User: The target is a phosphopantetheine-binding protein, or possibly one domain of it, and the binder is an antibody Fv.

Target sequence: MDETMQVIHRYIMSRDDDLKEEVGLDDDLFASGILDSMGLLGLVSHLEDVYQTNIDLSEIDIDKISTIRKISLELVPTTSAE

Starting design: VH: QVQLQESGPGLVAPSQSLSITCTVSGFSLTDYAVNWVRQPPGKGLEWLGMIISNGKTGYNSALKSRLSISKDNSKSQVFLKMNSLHTDDTARYYCARETRRGLDYWGQGTTLTVSS VL: DIVLTQSPASLSASVGETVTITCRASGNIYNSLAWYQQKQGKSPQLLVYYASNLEDGVPSRFSGSGSGTQYSLKINSLQPDDFGSYYCQHYALLPLTFGGGTKLEIK

The two are predicted to dock like this:
Amino acid sequence: MDETMQVIHRYIMSRDDDLKEEVGLDDDLFASGILDSMGLLGLVSHLEDVYQTNIDLSEIDIDKISTIRKISLELVPTTSAE
Amino acid sequence: QVQLQESGPGLVAPSQSLSITCTVSGFSLTDYAVNWVRQPPGKGLEWLGMIISNGKTGYNSALKSRLSISKDNSKSQVFLKMNSLHTDDTARYYCARETRRGLDYWGQGTTLTVSS
Amino acid sequence: DIVLTQSPASLSASVGETVTITCRASGNIYNSLAWYQQKQGKSPQLLVYYASNLEDGVPSRFSGSGSGTQYSLKINSLQPDDFGSYYCQHYALLPLTFGGGTKLEIK
Repeated sequence: MDETMQVIHRYIMSRDDDLKEEVGLDDDLFASGILDSMGLLGLVSHLEDVYQTNIDLSEIDIDKISTIRKISLELVPTTSAE
Repeated sequence: QVQLQESGPGLVAPSQSLSITCTVSGFSLTDYAVNWVRQPPGKGLEWLGMIISNGKTGYNSALKSRLSISKDNSKSQVFLKMNSLHTDDTARYYCARETRRGLDYWGQGTTLTVSS
Repeated sequence: DIVLTQSPASLSASVGETVTITCRASGNIYNSLAWYQQKQGKSPQLLVYYASNLEDGVPSRFSGSGSGTQYSLKINSLQPDDFGSYYCQHYALLPLTFGGGTKLEIK
């Protein structure tokens, strides 16, 4: 689990006191009810603060952000070797 | 007890700007999101946007170039601003509290008429 | 944007009948769907959240069901106080959207 996935994972686990078990990196966050529009907006706000960036949700397909791994890849800028 | 109350100008000319205030009581804006919804006369409900507890906003895609939502937590007030008004913006405007259960408390709404 | 299509747009029914209103989403909304009742001249009131949970104080003759893209609101044993307009709304993703509404009239 890379640092970006750890940031997302910690946010999700800290946000919902009702979570009884650790959320896996590939668990569907919307099908389980862990995320909805309000939760996603809060997570995005958190990621914008941590990474000092702006994240635009206006054209995002829910299937591309349905897991911690997908959110890390789709929404968080990476420092590539380029 | 949870309450929300909208107040606005009532009548505005086309091309002007709208400013509506939602005053809340019985809960803190640092704990809950607030949504704006409008309803043109005889028509359905249209979501306008939301502001969540930390101040982040989301907007209706078709209207976002004209909308701005902000708040003052210390005054328990949420503000809706809409620019470049058209007669089609004539509607009743509601603010509502959002929880994980949806919009559980609504204000009574305030009517905006856009007319020359 | 997710489009919610409600059916029917209007309907008439007699007291004591059972009615069903449907809401179809243009994409999966993962049960993040609410139903609202709006009586003439009043603000909307939350009836059902997360597709099937009744809000406190809502009579048990109301029930919500569905999953994926297909959702329904059922009213058993219709009472005179139940007429008005009904709206579905999703909150899965931004932007939030409402269905077009269903006007329920007493026959």

Where does the antibody sit?

Reply: The site includes a helical stretch carrying Ser37, Met38, Leu41, Ser45 and Glu48, along with Phe30, Ala31, Ile62, Asp63 and loop residues such as Asp16, Gly33 and Asp36. Nothing here has been assayed: the structures and all effects on binding are a model's predictions. H: and L: mark the antibody's heavy and light chains, each numbered sequentially, while target residues have no prefix.

User: What happens with H:Ile52→Met and L:Ser32→Lys together?

Reply: Predicted binding is much weaker. In the starting design, H:Ile52 in CDR-H2 rests against Leu41, and L:Ser32 in CDR-L1 grazes Asp36. The variant cannot be placed reliably on the target, so its contacts are unknown and either change could be responsible.

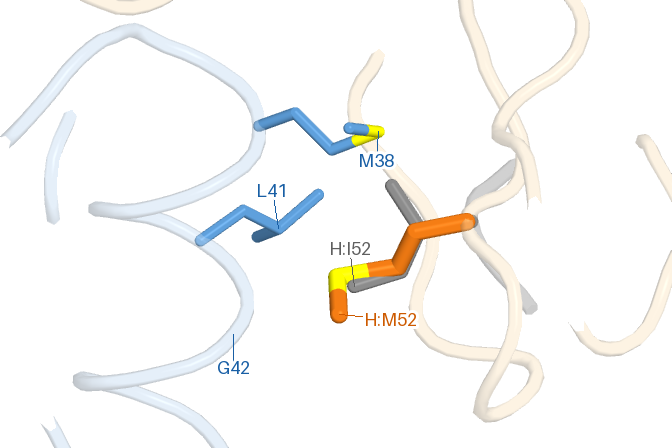
H:Ile52→Met is shown near Met38, Leu41 and Gly42, with the old side chain gray, the new one orange and target residues blue. Each close-up shows one of several predicted models, with close polar atoms joined by dashes; the description keeps to bonds found in a majority of the models.

User: What about H:Ile52→Val with H:Arg100→Leu?

Reply: This pair also makes predicted binding far weaker, and the binding mode is uncertain. Valine shortens the side chain facing Leu41. In CDR-H3, H:Arg100 lies near the like-charged Arg15 but forms a salt bridge with Asp16, which leucine cannot do. This variant does not separate the two effects.

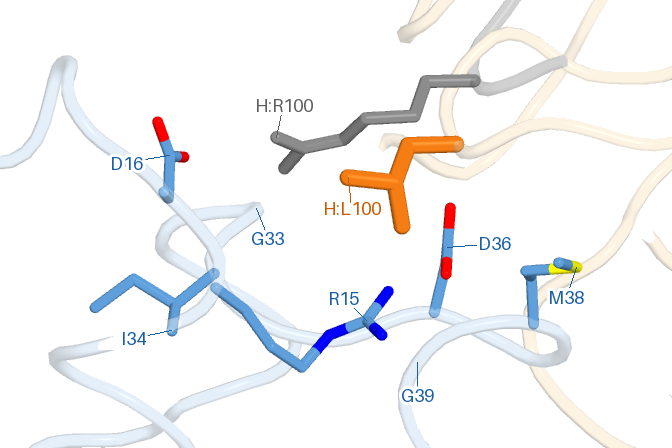
H:Arg100→Leu is shown with Arg15, Asp16, Gly33 and Ile34.

User: And L:Tyr30→Ile with L:Leu96→Tyr?

Reply: Predicted binding is much weaker, with no dependable structure to inspect. L:Tyr30 in CDR-L1 lies against Phe30, Ala31 and Ile62 and hydrogen-bonds to Asp63, and isoleucine has neither its ring nor its hydroxyl. L:Leu96 in CDR-L3 only brushes Ser37, and a tyrosine there might crowd the interface.

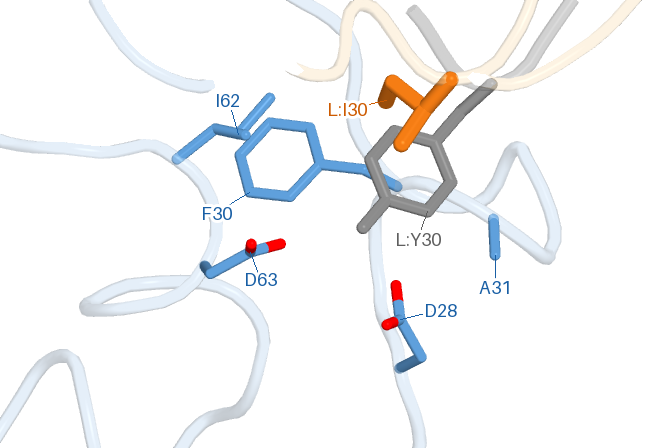
L:Tyr30→Ile is shown with Phe30, Ala31, Ile62 and Asp63.

User: How does H:Ile52→Tyr fare alone?

Reply: It leaves predicted binding far weaker. The model finds no convincing placement, so the reason is an inference: a large ring with a polar tip may fit poorly where compact isoleucine meets Leu41.

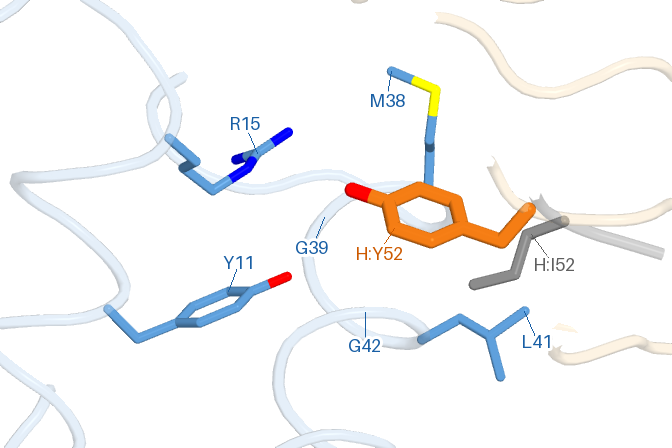
H:Ile52→Tyr is shown beside Met38, Leu41 and Gly42.

User: What does H:Lys56→Phe do?

Reply: The variant's predicted binding is much weaker, and its position on the target is unresolved. H:Lys56 in CDR-H2 lays its chain along Leu41 and Ser45 and pairs its charge with Glu48. Phenylalanine offers nonpolar surface but no salt bridge, which may explain the loss.

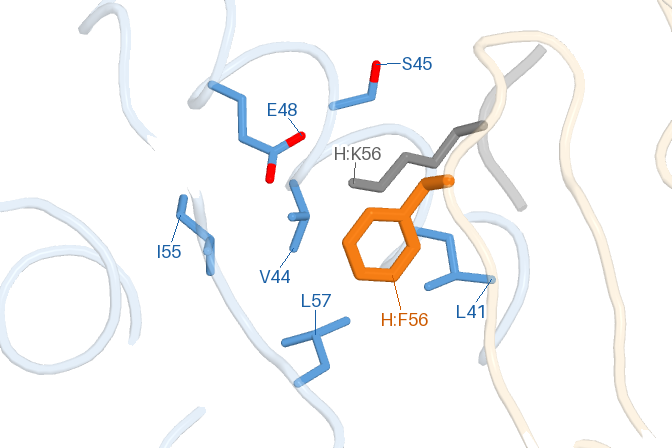
H:Lys56→Phe is shown with Leu41, Ser45 and Glu48.

User: How about H:Ile52→Leu plus H:Asn54→Gly?

Reply: Far weaker binding is predicted, again without a trustworthy pose. Leucine moves the branch point of the side chain touching Leu41. Glycine removes the amide that H:Asn54 uses to hydrogen-bond with Ser45, and may loosen CDR-H2. Either could matter.

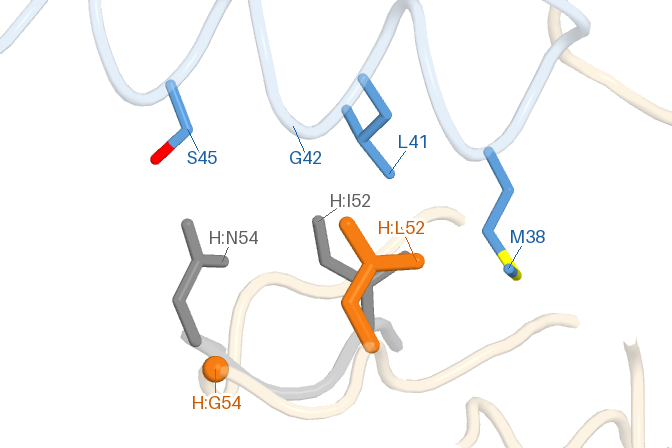
H:Ile52→Leu and H:Asn54→Gly are shown with Met38, Leu41, Gly42 and Ser45.

User: What comes of L:Tyr50→Asp?

Reply: Predicted binding is about the same. L:Tyr50 in CDR-L2 only skims Ala31, Ser32 and Gly33. Aspartate makes no lasting contact, and L:Tyr91 also loses its packing against Asp36, so these contacts appear to contribute little. The starting design remains the best design so far.

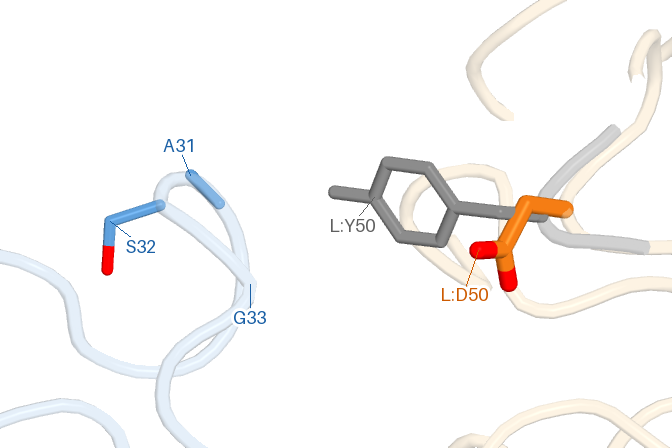
L:Tyr50→Asp is shown near Ala31, Ser32 and Gly33.

User: And L:Tyr91→Phe?

Reply: Predicted binding is essentially unchanged, and the change is not kept. This CDR-L3 residue stops packing against Asp36 but retains its hydrogen bonds to Ser37. Those come from its backbone, which probably explains why the hydroxyl is dispensable.

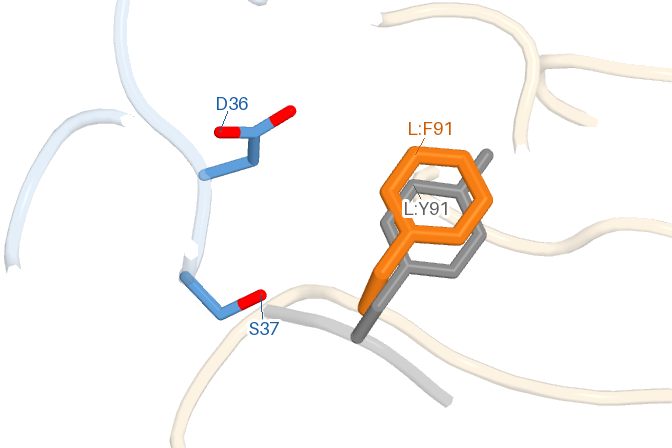
L:Tyr91→Phe is shown with Asp36 and Ser37.

User: What if L:Tyr30→Leu is combined with L:Leu96→Phe?

Reply: The combination gives much weaker predicted binding and no reliable pose. Leucine cannot reproduce the tyrosine's hydrogen bond to Asp63 or its flat face against Phe30, Ala31 and Ile62, while phenylalanine adds bulk near Ser37. How the loss divides between them is unclear.

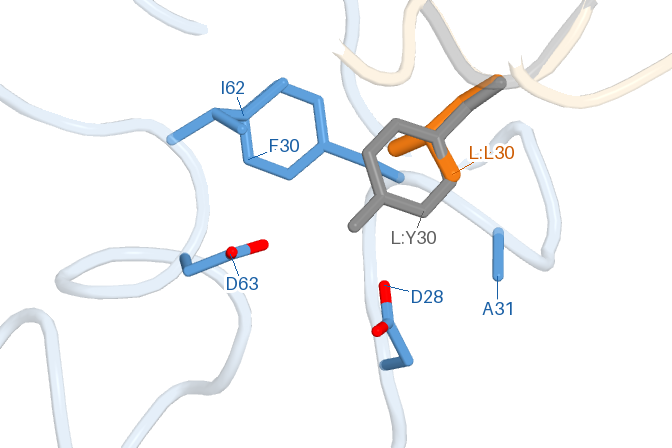
L:Tyr30→Leu is shown near Phe30, Ala31, Ile62 and Asp63, with the variant laid onto the earlier design's pose.

User: What does L:Tyr30→Ile do by itself?

Reply: Predicted binding is weaker. The placement is still doubtful, but the result suggests that the tyrosine's ring packing, its bond to Asp63, or both are useful. The drop was larger when L:Leu96→Tyr came with it, so that change probably carries a cost of its own.

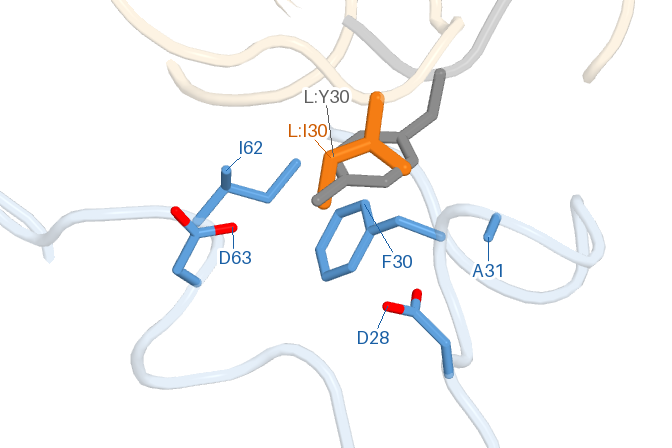
L:Tyr30→Ile is shown among Asp28, Phe30, Ala31, Ile62 and Asp63.

User: And H:Arg100→Leu by itself?

Reply: That alone makes predicted binding much weaker and leaves the pose uncertain. Leucine removes any repulsion from Arg15, but it also gives up the salt bridge to Asp16. A positive, hydrogen-bonding group seems to be worth more here than that relief.

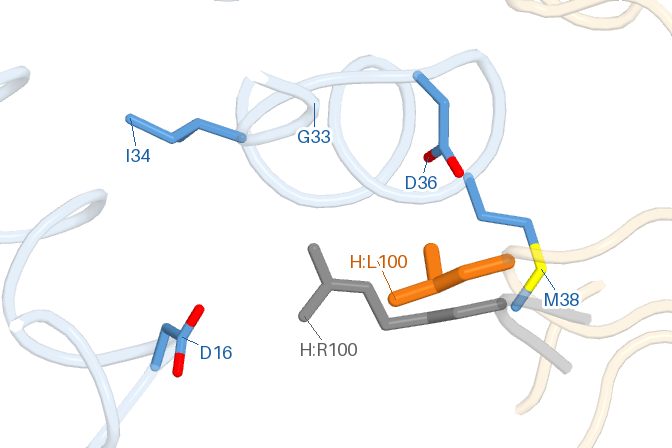
H:Arg100→Leu is shown with Asp16, Gly33, Ile34 and Asp36.

User: What is the result of L:Tyr50→Phe?

Reply: Predicted binding is stronger, and this becomes the best design so far. Where tyrosine only skimmed Ala31, Ser32 and Gly33, phenylalanine packs against Gly33. Losing the hydroxyl may let the ring settle onto the backbone that glycine leaves exposed. That would fit the neutral result for aspartate, which gave up a marginal contact and formed no new one.

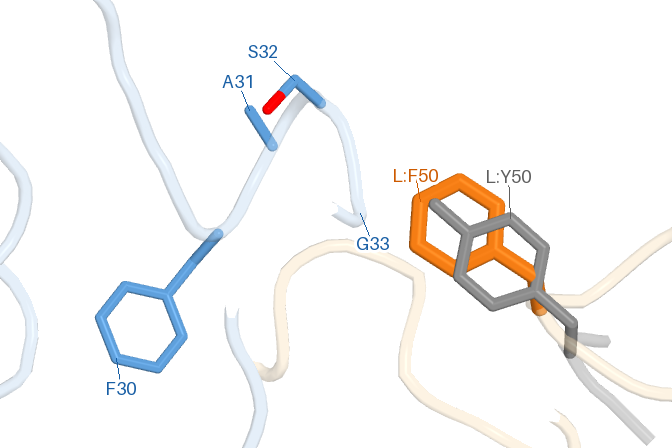
L:Tyr50→Phe is shown with Phe30, Ala31, Ser32 and Gly33.

User: On that design, what do H:Arg100→Lys and L:Ser32→Val do?

Reply: Together they make predicted binding much stronger, and both are carried forward. In the preceding design, H:Arg100 pairs with Asp16 and hydrogen-bonds to the backbone of Gly33. Lysine keeps these interactions, adds a bond to the backbone of Ile34 and no longer sits close to Arg15. L:Val32 packs against Phe30, whereas serine only grazed Asp36.

Elsewhere, H:Met50 and H:Ile52 gain contact with Met38, and L:Phe50 with Ala31. A better-placed charge and added nonpolar packing could both help, but neither change is tested alone.

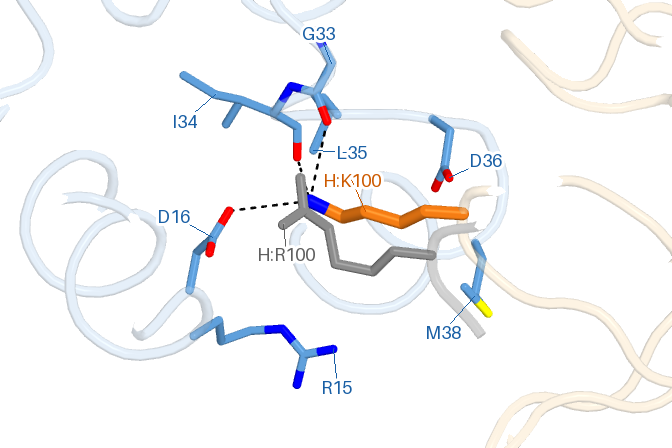
H:Arg100→Lys is shown with Arg15, Asp16, Gly33 and Ile34.

User: What about adding H:Glu98→Met and L:Leu93→Ile?

Reply: Stronger binding is predicted, making this the best design so far. In CDR-H3, methionine gives up the glutamate's hydrogen bond to Ser37 but stays against Met38, a nonpolar neighbor that may prefer an uncharged partner. In CDR-L3, isoleucine keeps the leucine's contact with Ile62 and also reaches Phe30. L:Tyr91 loses its packing against Asp36. The gain can be credited only to the pair.

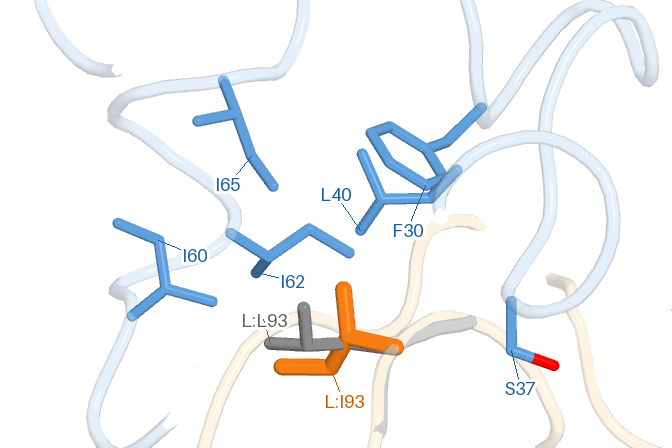
L:Leu93→Ile is shown with Phe30, Ser37, Leu40 and Ile62.

User: How does that design respond to H:Ile52→Tyr with L:Leu96→Ile?

Reply: Predicted binding is far weaker, so neither change is kept. H:Tyr52 touches Gly42 as well as the isoleucine's partners, Met38 and Leu41, and L:Ile96 packs against Ser37, which leucine only brushed. However, H:Met50 loses Leu41 and H:Lys56 loses Ser45. The ring may be pushing its neighbors off the helix, consistent with its poor result alone, though L:Ile96 could contribute.

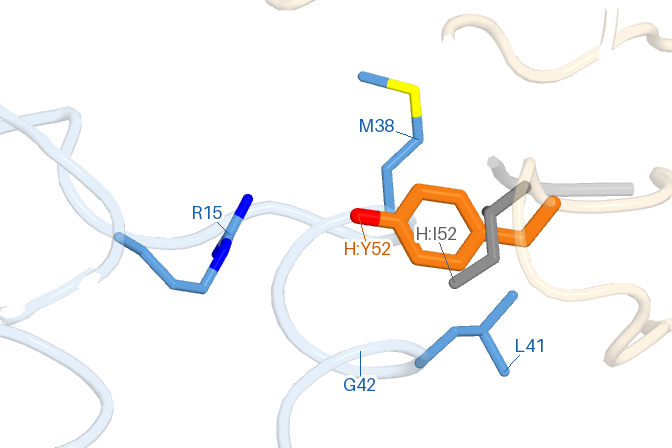
H:Ile52→Tyr is shown against Met38, Leu41 and Gly42.

User: And H:Thr99→Ser?

Reply: It makes no appreciable difference to predicted binding and is not adopted. Both threonine and serine at this CDR-H3 position make only glancing contact with Met38, so the methyl group seems unimportant. H:Met50 gains a contact with Ser37, without evident benefit.

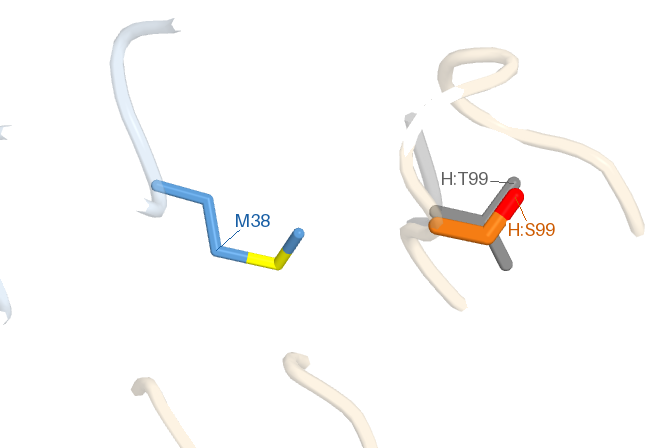
H:Thr99→Ser is shown beside Met38.

User: Which design is best overall?

Reply: It is the one carrying H:Glu98→Met, H:Arg100→Lys, L:Ser32→Val, L:Tyr50→Phe and L:Leu93→Ile. Its predicted binding is much stronger than that of the starting design, and its interface is modelled with confidence.

Final design: VH: QVQLQESGPGLVAPSQSLSITCTVSGFSLTDYAVNWVRQPPGKGLEWLGMIISNGKTGYNSALKSRLSISKDNSKSQVFLKMNSLHTDDTARYYCARMTKRGLDYWGQGTTLTVSS VL: DIVLTQSPASLSASVGETVTITCRASGNIYNVLAWYQQKQGKSPQLLVYFASNLEDGVPSRFSGSGSGTQYSLKINSLQPDDFGSYYCQHYAILPLTFGGGTKLEIK

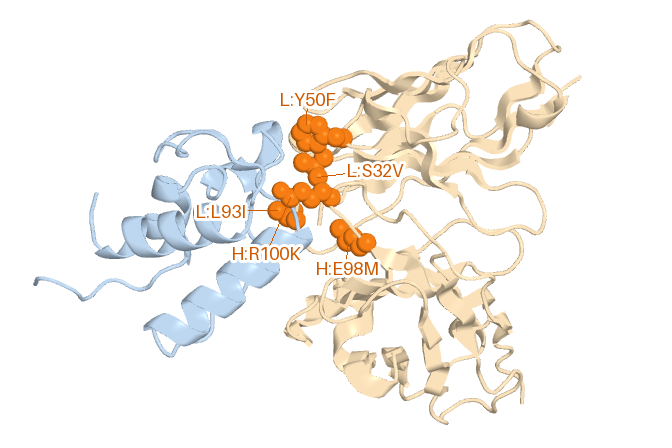
The whole final complex is shown with the target pale blue, the binder pale orange and the side chains that differ from the start as orange spheres.

User: What does this target want from a binder?

Reply: The predictions favor nonpolar side chains over two patches. Met38 is covered by H:Ala33, H:Met50, H:Ile52 and H:Met98, and neighboring Leu41 by H:Met50, H:Ile52 and L:Leu94. The patch around Phe30 and Ile62 takes L:Tyr30, L:Val32 and L:Ile93, with the plain aromatic ring of L:Phe50 alongside on Ala31 and Gly33.

Around these patches, the predictions favor matched polar groups: lysine at H:100 for Asp16 and the backbone of Gly33 and Ile34, lysine at H:56 for Glu48, and tyrosine at L:30 for Asp63. H:Asn54 hydrogen-bonds to Ser45, while the backbone of L:Tyr91 and L:Ala92 holds Ser37.

They argue against nonpolar replacements for the positive charge at H:56 or H:100, an aliphatic residue at L:30, and tyrosine at H:52. Keeping H:Ile52 and L:Leu96 is the cautious choice, since every variant altering either has much weaker predicted binding, although most of those carry another change too.